Designing a nanobody against a Methanobrevibacter nucleic acid-binding protein

Target sequence: MTKPVFYDTDCLSSFLQINRIDLLKKEYSKIIISAKVKEELFDKNTPEKIKNRLTSIIQEGYVEIKDLEFGSAEFEQYYEFITDDKTEDIGKGELSVISLAIVKNGILASNNLNDVCYFVKKYNLEHVTTSKIIVTCYEKRYLTFDEADKIWKELLKNPKHPQMSFKDFYDKNDKMCYE

Starting nanobody (VHH) sequence: DVQLVESGGGLVQAGGSLRVSCAASGRTSSVWYYGWFRQAPGKEREFVAAILWIAGDTYYADSVKGRFTISRDSAKNTVYLQMNSLKPEDTAVYYCAALLSKDYRLLRLPEGYDYWGQGTQVTVSS

Computed backbone of the complex, before any changes:
């Protein structure tokens, strides 16, 4: 049984932008996002192509949207974060997904290491980035090297993505938050 | 102490809109929630909406969800209640209140709030 994976806005939008949701379908059972992340992805400034692709996978039943119900364990975790001086300045979409991942013992999919490593270390939270997902897809032969390299070059347009070649990133085997 | 002054009440036709304001002053750094409550003649004061000041998260009574929006202007220490699609049953005195506890279980309870404004009348005609 595959652990649930909870995506923040940036990580999910990266796969929508490159139009490679198929890779997530091969590796994971479902995409889970919070209601706040859904709102961010359907913002008026989001390109229509991204919204259309997201709408399509929601209609297929591949995306699960979870609210933080008032008084639930995930709401209480989220509430602690938004009322704590150390964490209150982190985006609410991000905090909502982190709270779900902690309470549901899931995997956090997020690229914002500066914000999320605190939670990964404190809560012993399993964590993946867009870059590490591409590495996993290459290792599992969902992608050839040339396919991964081509995808990587598109991802390099995002400044939060590691600014090095796919080969160098793969060879480095960066532990991300766990160093 | 926190002082709260409501304004913006008035008479409006059913289906119309109105915005009420609450200016807060005094020891406002201690406030976790600002809430709007309302009281119709012969009825108990009831919860309408609240905002968690530091985070901006909002909470609504079921009867007003989708029609009312609570918001804040941090620079002015002011809380707003935008009321759209008004109904005659929305007619009441609207009170602003300040809650000094971060315990979210108190946010809907009038008896949990520490400071109150004098209220502003909102009347919705048929």
């Amino acid at each position: 049984m595959t652990k649930p994976v909870f995506y923040d806005t940036d990580c999910l939008s990266s796969f929508l932008q490159i139009n490679r949701i198929d890779l997530l379908k091969k590796e994971y059972s479902k995409i889970i996002i919070s209601a706040k992340v859904k709102e961010e992805l359907f913002d008026k400034n989001t390109p229509e192509k991204i919204k259309n692709r997201l709408t399509s996978i929601i209609q297929e039943g591949y995306v699960e949207i979870k609210d933080l119900e008032f008084g639930s364990a995930e709401f209480e975790q989220y509430y602690e974060f938004i009322t704590d001086d150390k964490t209150e300045d982190i985006g609410k979409g991000e905090l909502s997904v982190i709270s779900l991942a902690i309470v549901k013992n899931g995997i956090l999919a997020s690229n914002n290491l500066n914000d999320v490593c605190y939670f990964v270390k404190k809560y012993n939270l399993e964590h993946v980035t867009t870059s590490k997902i591409i590495v996993t897809c290459y290792e599992k032969r969902y992608l050839t090297f040339d396919e991964a390299d081509k995808i990587w070059k598109e991802l390099l347009k995002n400044p939060k993505h590691p600014q090095m070649s796919f080969k160098d990133f793969y060879d480095k085997n960066d532990k991300m938050c766990y160093e | 102490d926190v002082q709260l002054v409501e304004s913006g009440g008035g008479l409006v036709q059913a289906g119309g809109s109105l915005r009420v304001s609450c200016a807060a002053s005094g020891r406002t750094s201690s406030v976790w929630y600002y809430g709007w409550f309302r009281q119709a003649p012969g009825k108990e004061r009831e919860f309408v909406a609240a905002i968690l000041w530091i985070a901006g998260d909002t909470y609504y009574a079921d009867s007003v969800k989708g029609r009312f929006t609570i918001s804040r202007d941090s620079a002015k220490n002011t809380v707003y209640l935008q009321m759209n699609s008004l109904k005659p049953e929305d007619t009441a005195v609207y009170y602003c209140a300040a809650l000094l506890s971060k315990d979210y279980r108190l946010l809907r309870l009038p008896e949990g709030y520490d400071y109150w404004g004098q209220g502003t009348q909102v009347t919705v005609s048929s």

The site is a largely helical patch of the target that includes Phe75, Glu76, Tyr78, Tyr79, Ile82, Thr83 and Lys92, flanked by loop residues Phe70, Gly71 and Glu88. Residues are numbered sequentially along each chain, without an antibody numbering scheme. All structures and binding changes here are computed, not observed in experiments. Each variant alters the binder and is compared with the running best, initially the starting design.

Would Y104W help or hurt the interaction with the target? It is predicted to hurt. In CDR3, the binder's Tyr104 lies against target Phe70, Gly71, Phe75, Glu76 and Tyr79, and hydrogen-bonds to Glu76. Tryptophan is bulkier and lacks the hydroxyl, which may matter here, but the variant cannot be placed reliably. The starting design stays.

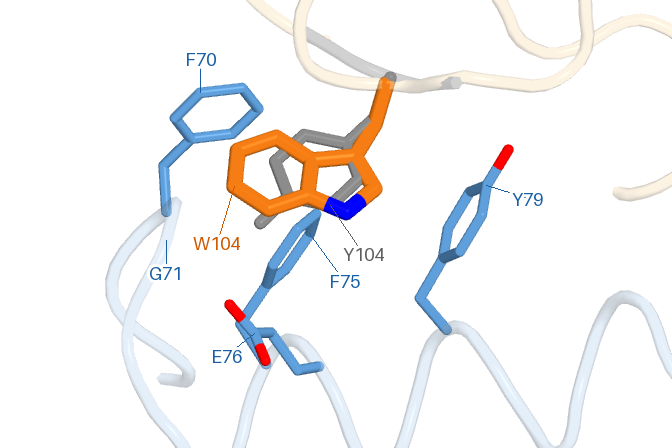
Y104W beside target Phe70, Gly71, Phe75, Glu76 and Tyr79, with the old side chain gray, the new one orange and target residues blue. These views use one predicted model apiece and draw its polar contacts as dashes; the discussion ignores those that don't recur across predictions.

Were the binder to carry L52Q, how would it fare relative to the running best? Likely far worse. Leu52 in CDR2 rests on target Tyr79 and Ile82, and with glutamine no dependable binding mode emerges. A polar amide probably suits this greasy surface poorly.

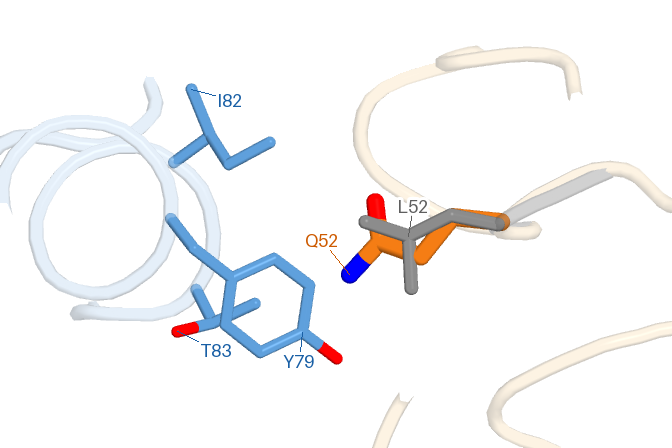
L52Q near target Tyr79, Ile82 and Thr83, with the variant laid onto the earlier design's pose.

If we make I54K, do we lose affinity? No, we are predicted to gain it. Ile54 in CDR2 only grazes target Ile82 and Glu88, whereas lysine lies along Glu88 and forms a salt bridge with it. Binder Asp57 also gains a salt bridge to target Lys36. Matching charges plausibly explain the gain, and this variant becomes the running best.

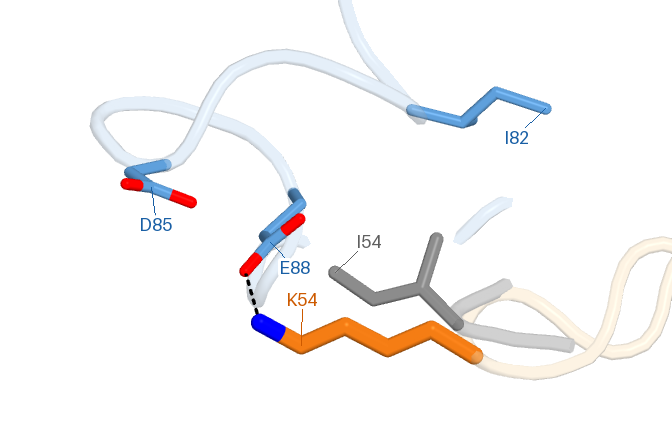
I54K with target Ile82, Asp85 and Glu88.

Would K102P help or hurt? It is predicted to hurt badly. Lys102 in CDR3 hydrogen-bonds to target Tyr79 through its backbone, and the proline variant has no trustworthy placement. Proline lacks a backbone NH and restricts loop shape, either of which could disrupt that bond.

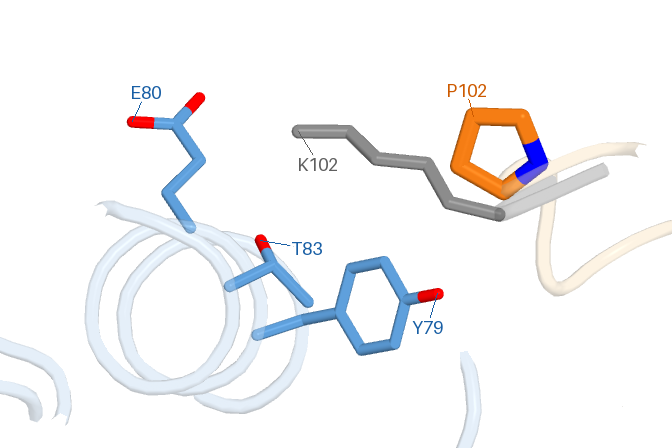
K102P with target Tyr79, Glu80 and Thr83.

How would a binder carrying Y104W/R108M/G112E fare? Likely better, and all three CDR3 changes are carried forward. Trp104 covers target Phe70, Gly71, Phe75 and Tyr79 without tyrosine's hydrogen bond to Glu76, while binder Arg105 gains a salt bridge to that glutamate. Met108 settles against target Phe70, which arginine only brushed. Position 112 makes no lasting contact either way, and the bridge from binder Asp57 to target Lys36 disappears.

No single change can take the credit. Since Y104W alone fared worse earlier, its effect seems to depend on the surrounding residues.

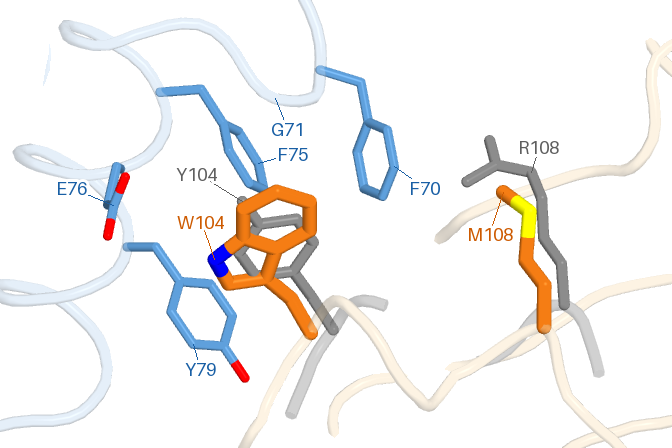
Y104W/R108M with target Phe70, Gly71, Phe75, Glu76 and Tyr79.

If we make Y59F, do we lose affinity? Yes, predicted affinity falls sharply. Tyr59 in CDR2 sits against target Phe70 and Phe75, and so does phenylalanine. Only a hydroxyl is removed, and the contacts do not explain the loss.

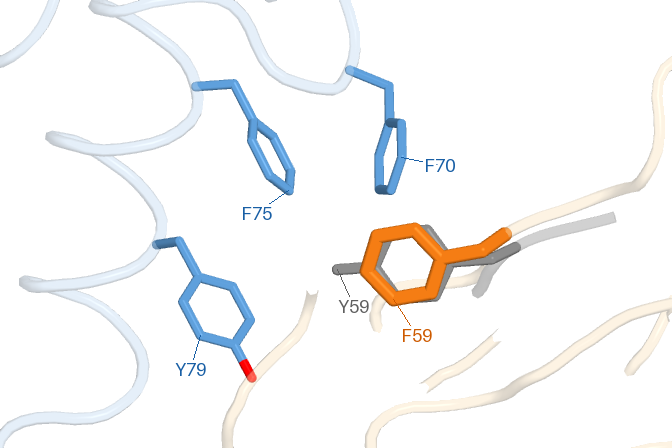
Y59F with target Phe70, Phe75 and Tyr79.

Would Y59W help or hurt? It is expected to hurt. Tryptophan keeps tyrosine's contacts with target Phe70 and Phe75, but binder Leu52 comes away from target Tyr79. The larger ring may disturb its neighbors. With phenylalanine also faring worse, being aromatic appears insufficient here.

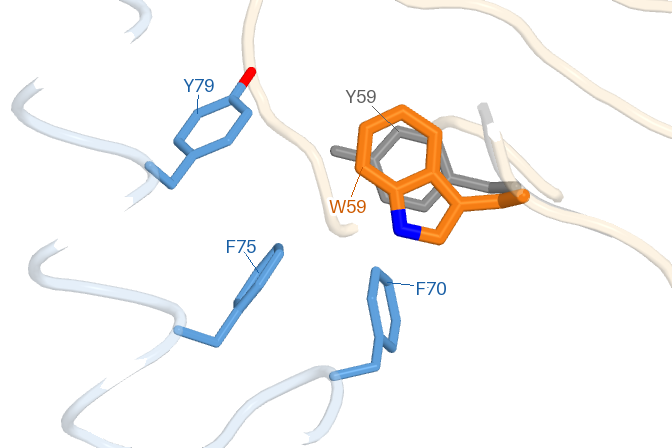
Y59W with target Phe70, Phe75 and Tyr79.

Were the binder to carry L107I, how would it compare with the running best? Likely much worse. Both side chains at this CDR3 position touch target Phe70, but with isoleucine, binder Leu52 loses target Tyr79. Branching closer to the backbone may shift how the loops sit.

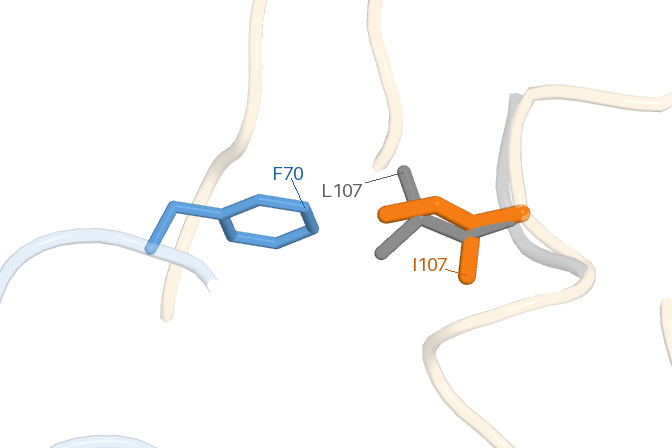
L107I beside target Phe70.

If we make Y33I, do we lose affinity? No, the model predicts a gain. Tyr33 in CDR1 leans on target Tyr79 and hydrogen-bonds to it, while isoleucine hardly reaches it. Meanwhile, binder Leu52 picks up target Thr83. The smaller residue may let its neighbors settle more closely, outweighing the lost bond. This variant is the new running best.

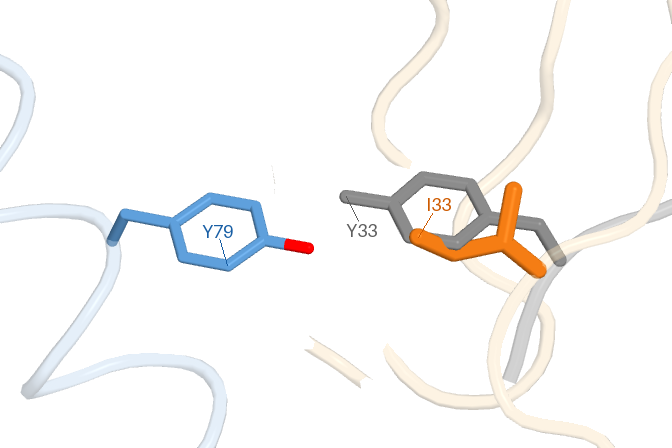
Y33I beside target Tyr79.

Would W104Y help or hurt? It is predicted to hurt greatly. Tyrosine restores the hydrogen bond to target Glu76 but gives up tryptophan's contact with Gly71. Binder Leu52 loses target Ile82 and Thr83, and binder Asp57 loses Ile82 while regaining its bridge to Lys36. In this background, unlike the starting one, the larger ring seems to support packing across the interface, so Trp104 stays.

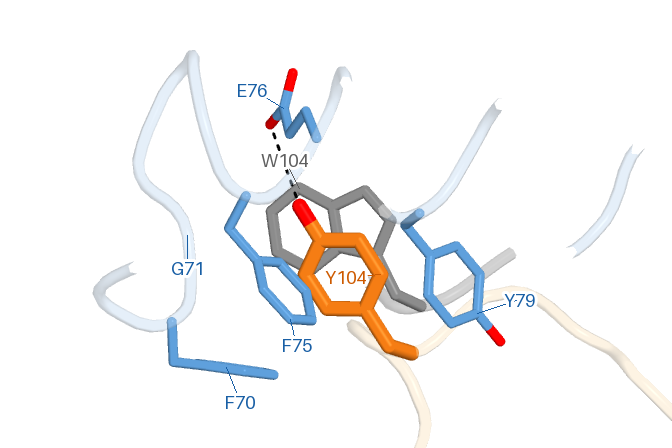
W104Y with target Phe70, Gly71, Phe75, Glu76 and Tyr79.

How would a binder with K54Q/G56F/L107Q fare? Likely far worse, with no reliable bound arrangement. Glutamine cannot keep Lys54's salt bridge to target Glu88, phenylalanine adds bulk where Gly56 in CDR2 skims target Lys92, and a polar residue replaces Leu107 against target Phe70. Any of these could contribute.

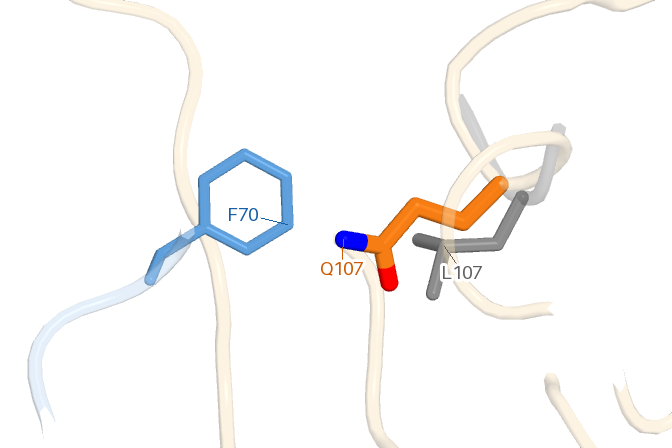
L107Q beside target Phe70.

If we make W32T/I33V/G56D, do we lose affinity? Yes, a large loss is predicted, and the binder's placement becomes uncertain. Threonine removes the CDR1 ring that rests on target Thr83, valine shortens a residue already scarcely reaching target Tyr79, and aspartate replaces a flexible glycine near target Lys92. Their effects cannot be separated.

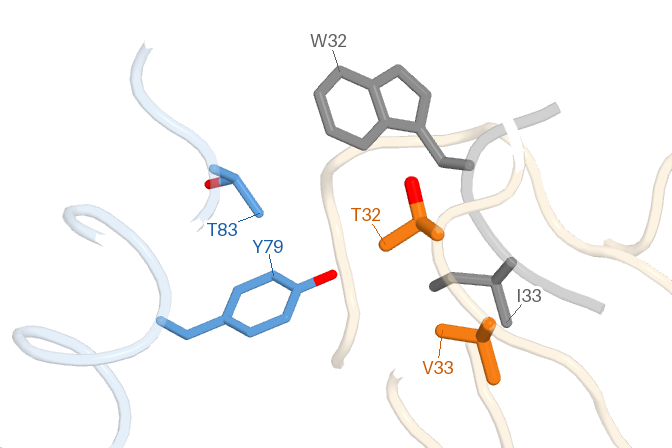
W32T/I33V with target Tyr79 and Thr83.

Would D57N help or hurt? It should hurt considerably, by the model's account. Asp57 in CDR2 hydrogen-bonds to target Tyr78, touches Ile82 and forms a salt bridge with Lys92. Asparagine instead lies against target Phe70 and Phe75. The rest of the loop shifts too: Leu52 trades target Ile82 and Thr83 for Phe70, and Lys54 no longer lies along target Glu88. Although some new contacts form, the negative charge seems necessary to hold CDR2 in place.

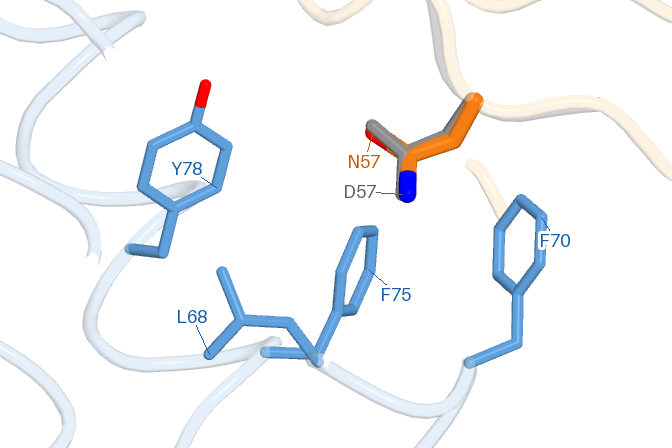
D57N with target Leu68, Phe70, Phe75 and Tyr78, with the old binder laid onto the new pose.

Were the binder to carry W32Y/Y59R/R105K, how would it fare? Likely much worse, and no convincing complex emerges. The changes shrink the ring on target Thr83, put a charge against target Phe70 and Phe75, and alter the salt-bridge partner of target Glu76. Y59R is a reasonable suspect given that position's sensitivity, but it is not tested alone.

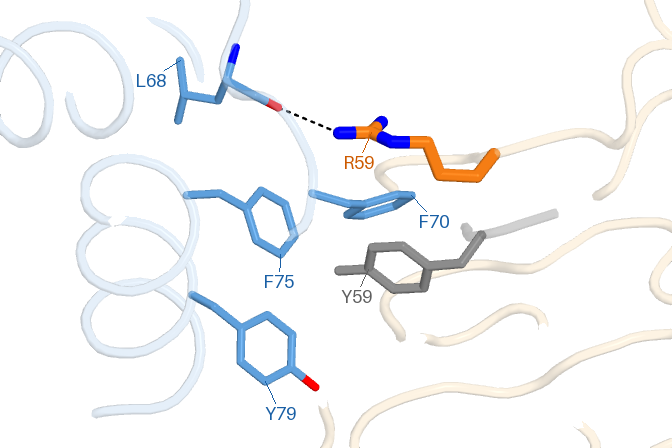
Y59R with target Leu68, Phe70, Phe75 and Tyr79.

If we make A55K, do we lose affinity? Yes, predicted affinity falls. Ala55 in CDR2 touches target Ile82 and hydrogen-bonds to Lys92 through its backbone. Lysine keeps both, adds contact with Lys92 and hydrogen-bonds to the backbone of target Glu88, while binder Asp57 regains its bridge to target Lys36. The extra contacts do not explain the decline, though a positive charge beside Lys92 might.

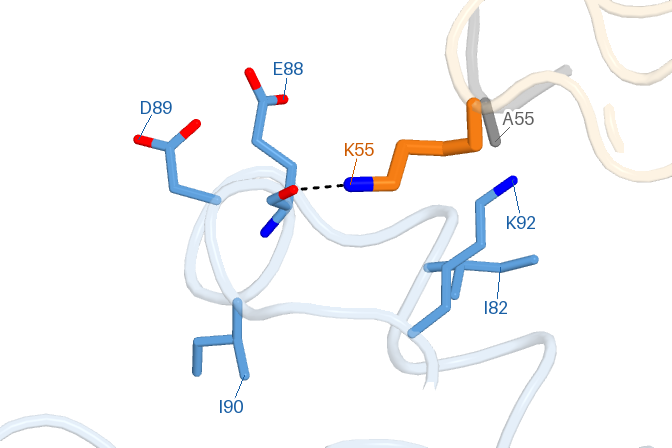
A55K with target Ile82, Glu88, Asp89, Ile90 and Lys92.

Would W104M help or hurt? It is predicted to hurt severely, leaving the binding mode unresolved. Trp104 spreads over target Phe70, Gly71, Phe75, Glu76 and Tyr79. Methionine is hydrophobic too, but its thin, flexible chain probably cannot replace a flat ring there.

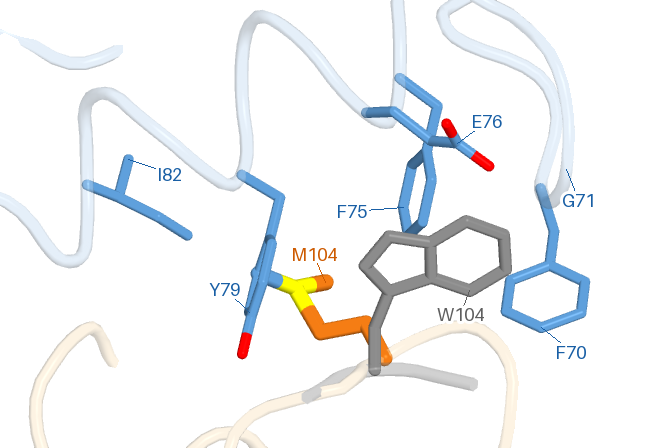
W104M with target Phe70, Gly71, Phe75, Glu76, Tyr79 and Ile82.

How would a binder carrying G56S fare against the running best? Likely on par. Glycine and serine both make only glancing contact with target Lys92, so a small side chain seems tolerated without adding anything. Gly56 stays.

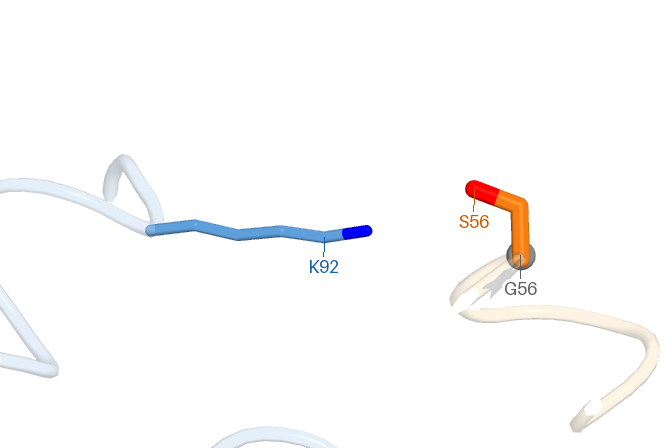
G56S beside target Lys92.

If we make M108L, do we lose affinity? No, predicted affinity is about the same. Leucine touches target Phe70 more lightly than methionine does, and binder Asp57 regains its bridge to target Lys36. That bridge appears in better, worse and unchanged variants alike, making it a poor guide. Met108 stays.

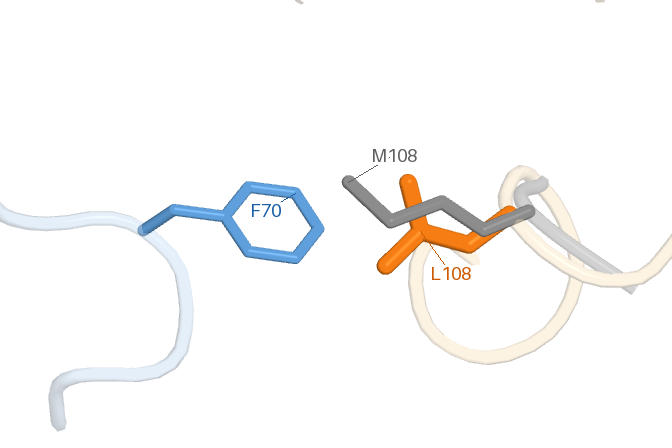
M108L beside target Phe70.

The best design overall carries Y33I/I54K/Y104W/R108M/G112E. It has a confidently modelled interface and is predicted to bind far better than the starting design.

Final sequence: DVQLVESGGGLVQAGGSLRVSCAASGRTSSVWIYGWFRQAPGKEREFVAAILWKAGDTYYADSVKGRFTISRDSAKNTVYLQMNSLKPEDTAVYYCAALLSKDWRLLMLPEEYDYWGQGTQVTVSS

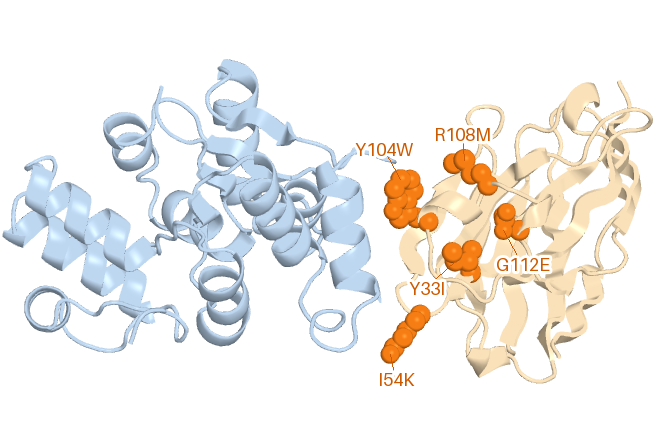
The whole final complex, with the target pale blue, the binder pale orange and side chains that differ from the start as orange spheres.

The predictions favor a binder that covers the target's aromatic patch of Phe70, Phe75 and Tyr79 with closely fitted side chains. That means tyrosine at binder position 59, leucine at 107, methionine or leucine at 108, and a ring at 104, preferably tryptophan once the other retained changes are present. Binder Leu52 supplies hydrophobic packing across target Tyr79, Ile82 and Thr83, and isoleucine does better than tyrosine at 33. Binder Trp32 also rests on Thr83, though it is never changed alone.

Around this core, the predictions favor complementary charges: binder Asp57 for target Lys92, Lys54 for Glu88 and, less directly tested, Arg105 for Glu76. Small residues appear to suit binder positions 55 and 56. The changes to avoid are a polar amide at 52, lysine at 55, loss of the charge at 57, proline at 102 and methionine at 104. Even conservative swaps at 59 and 107 are predicted to weaken binding, and an added contact is no guarantee of a better design.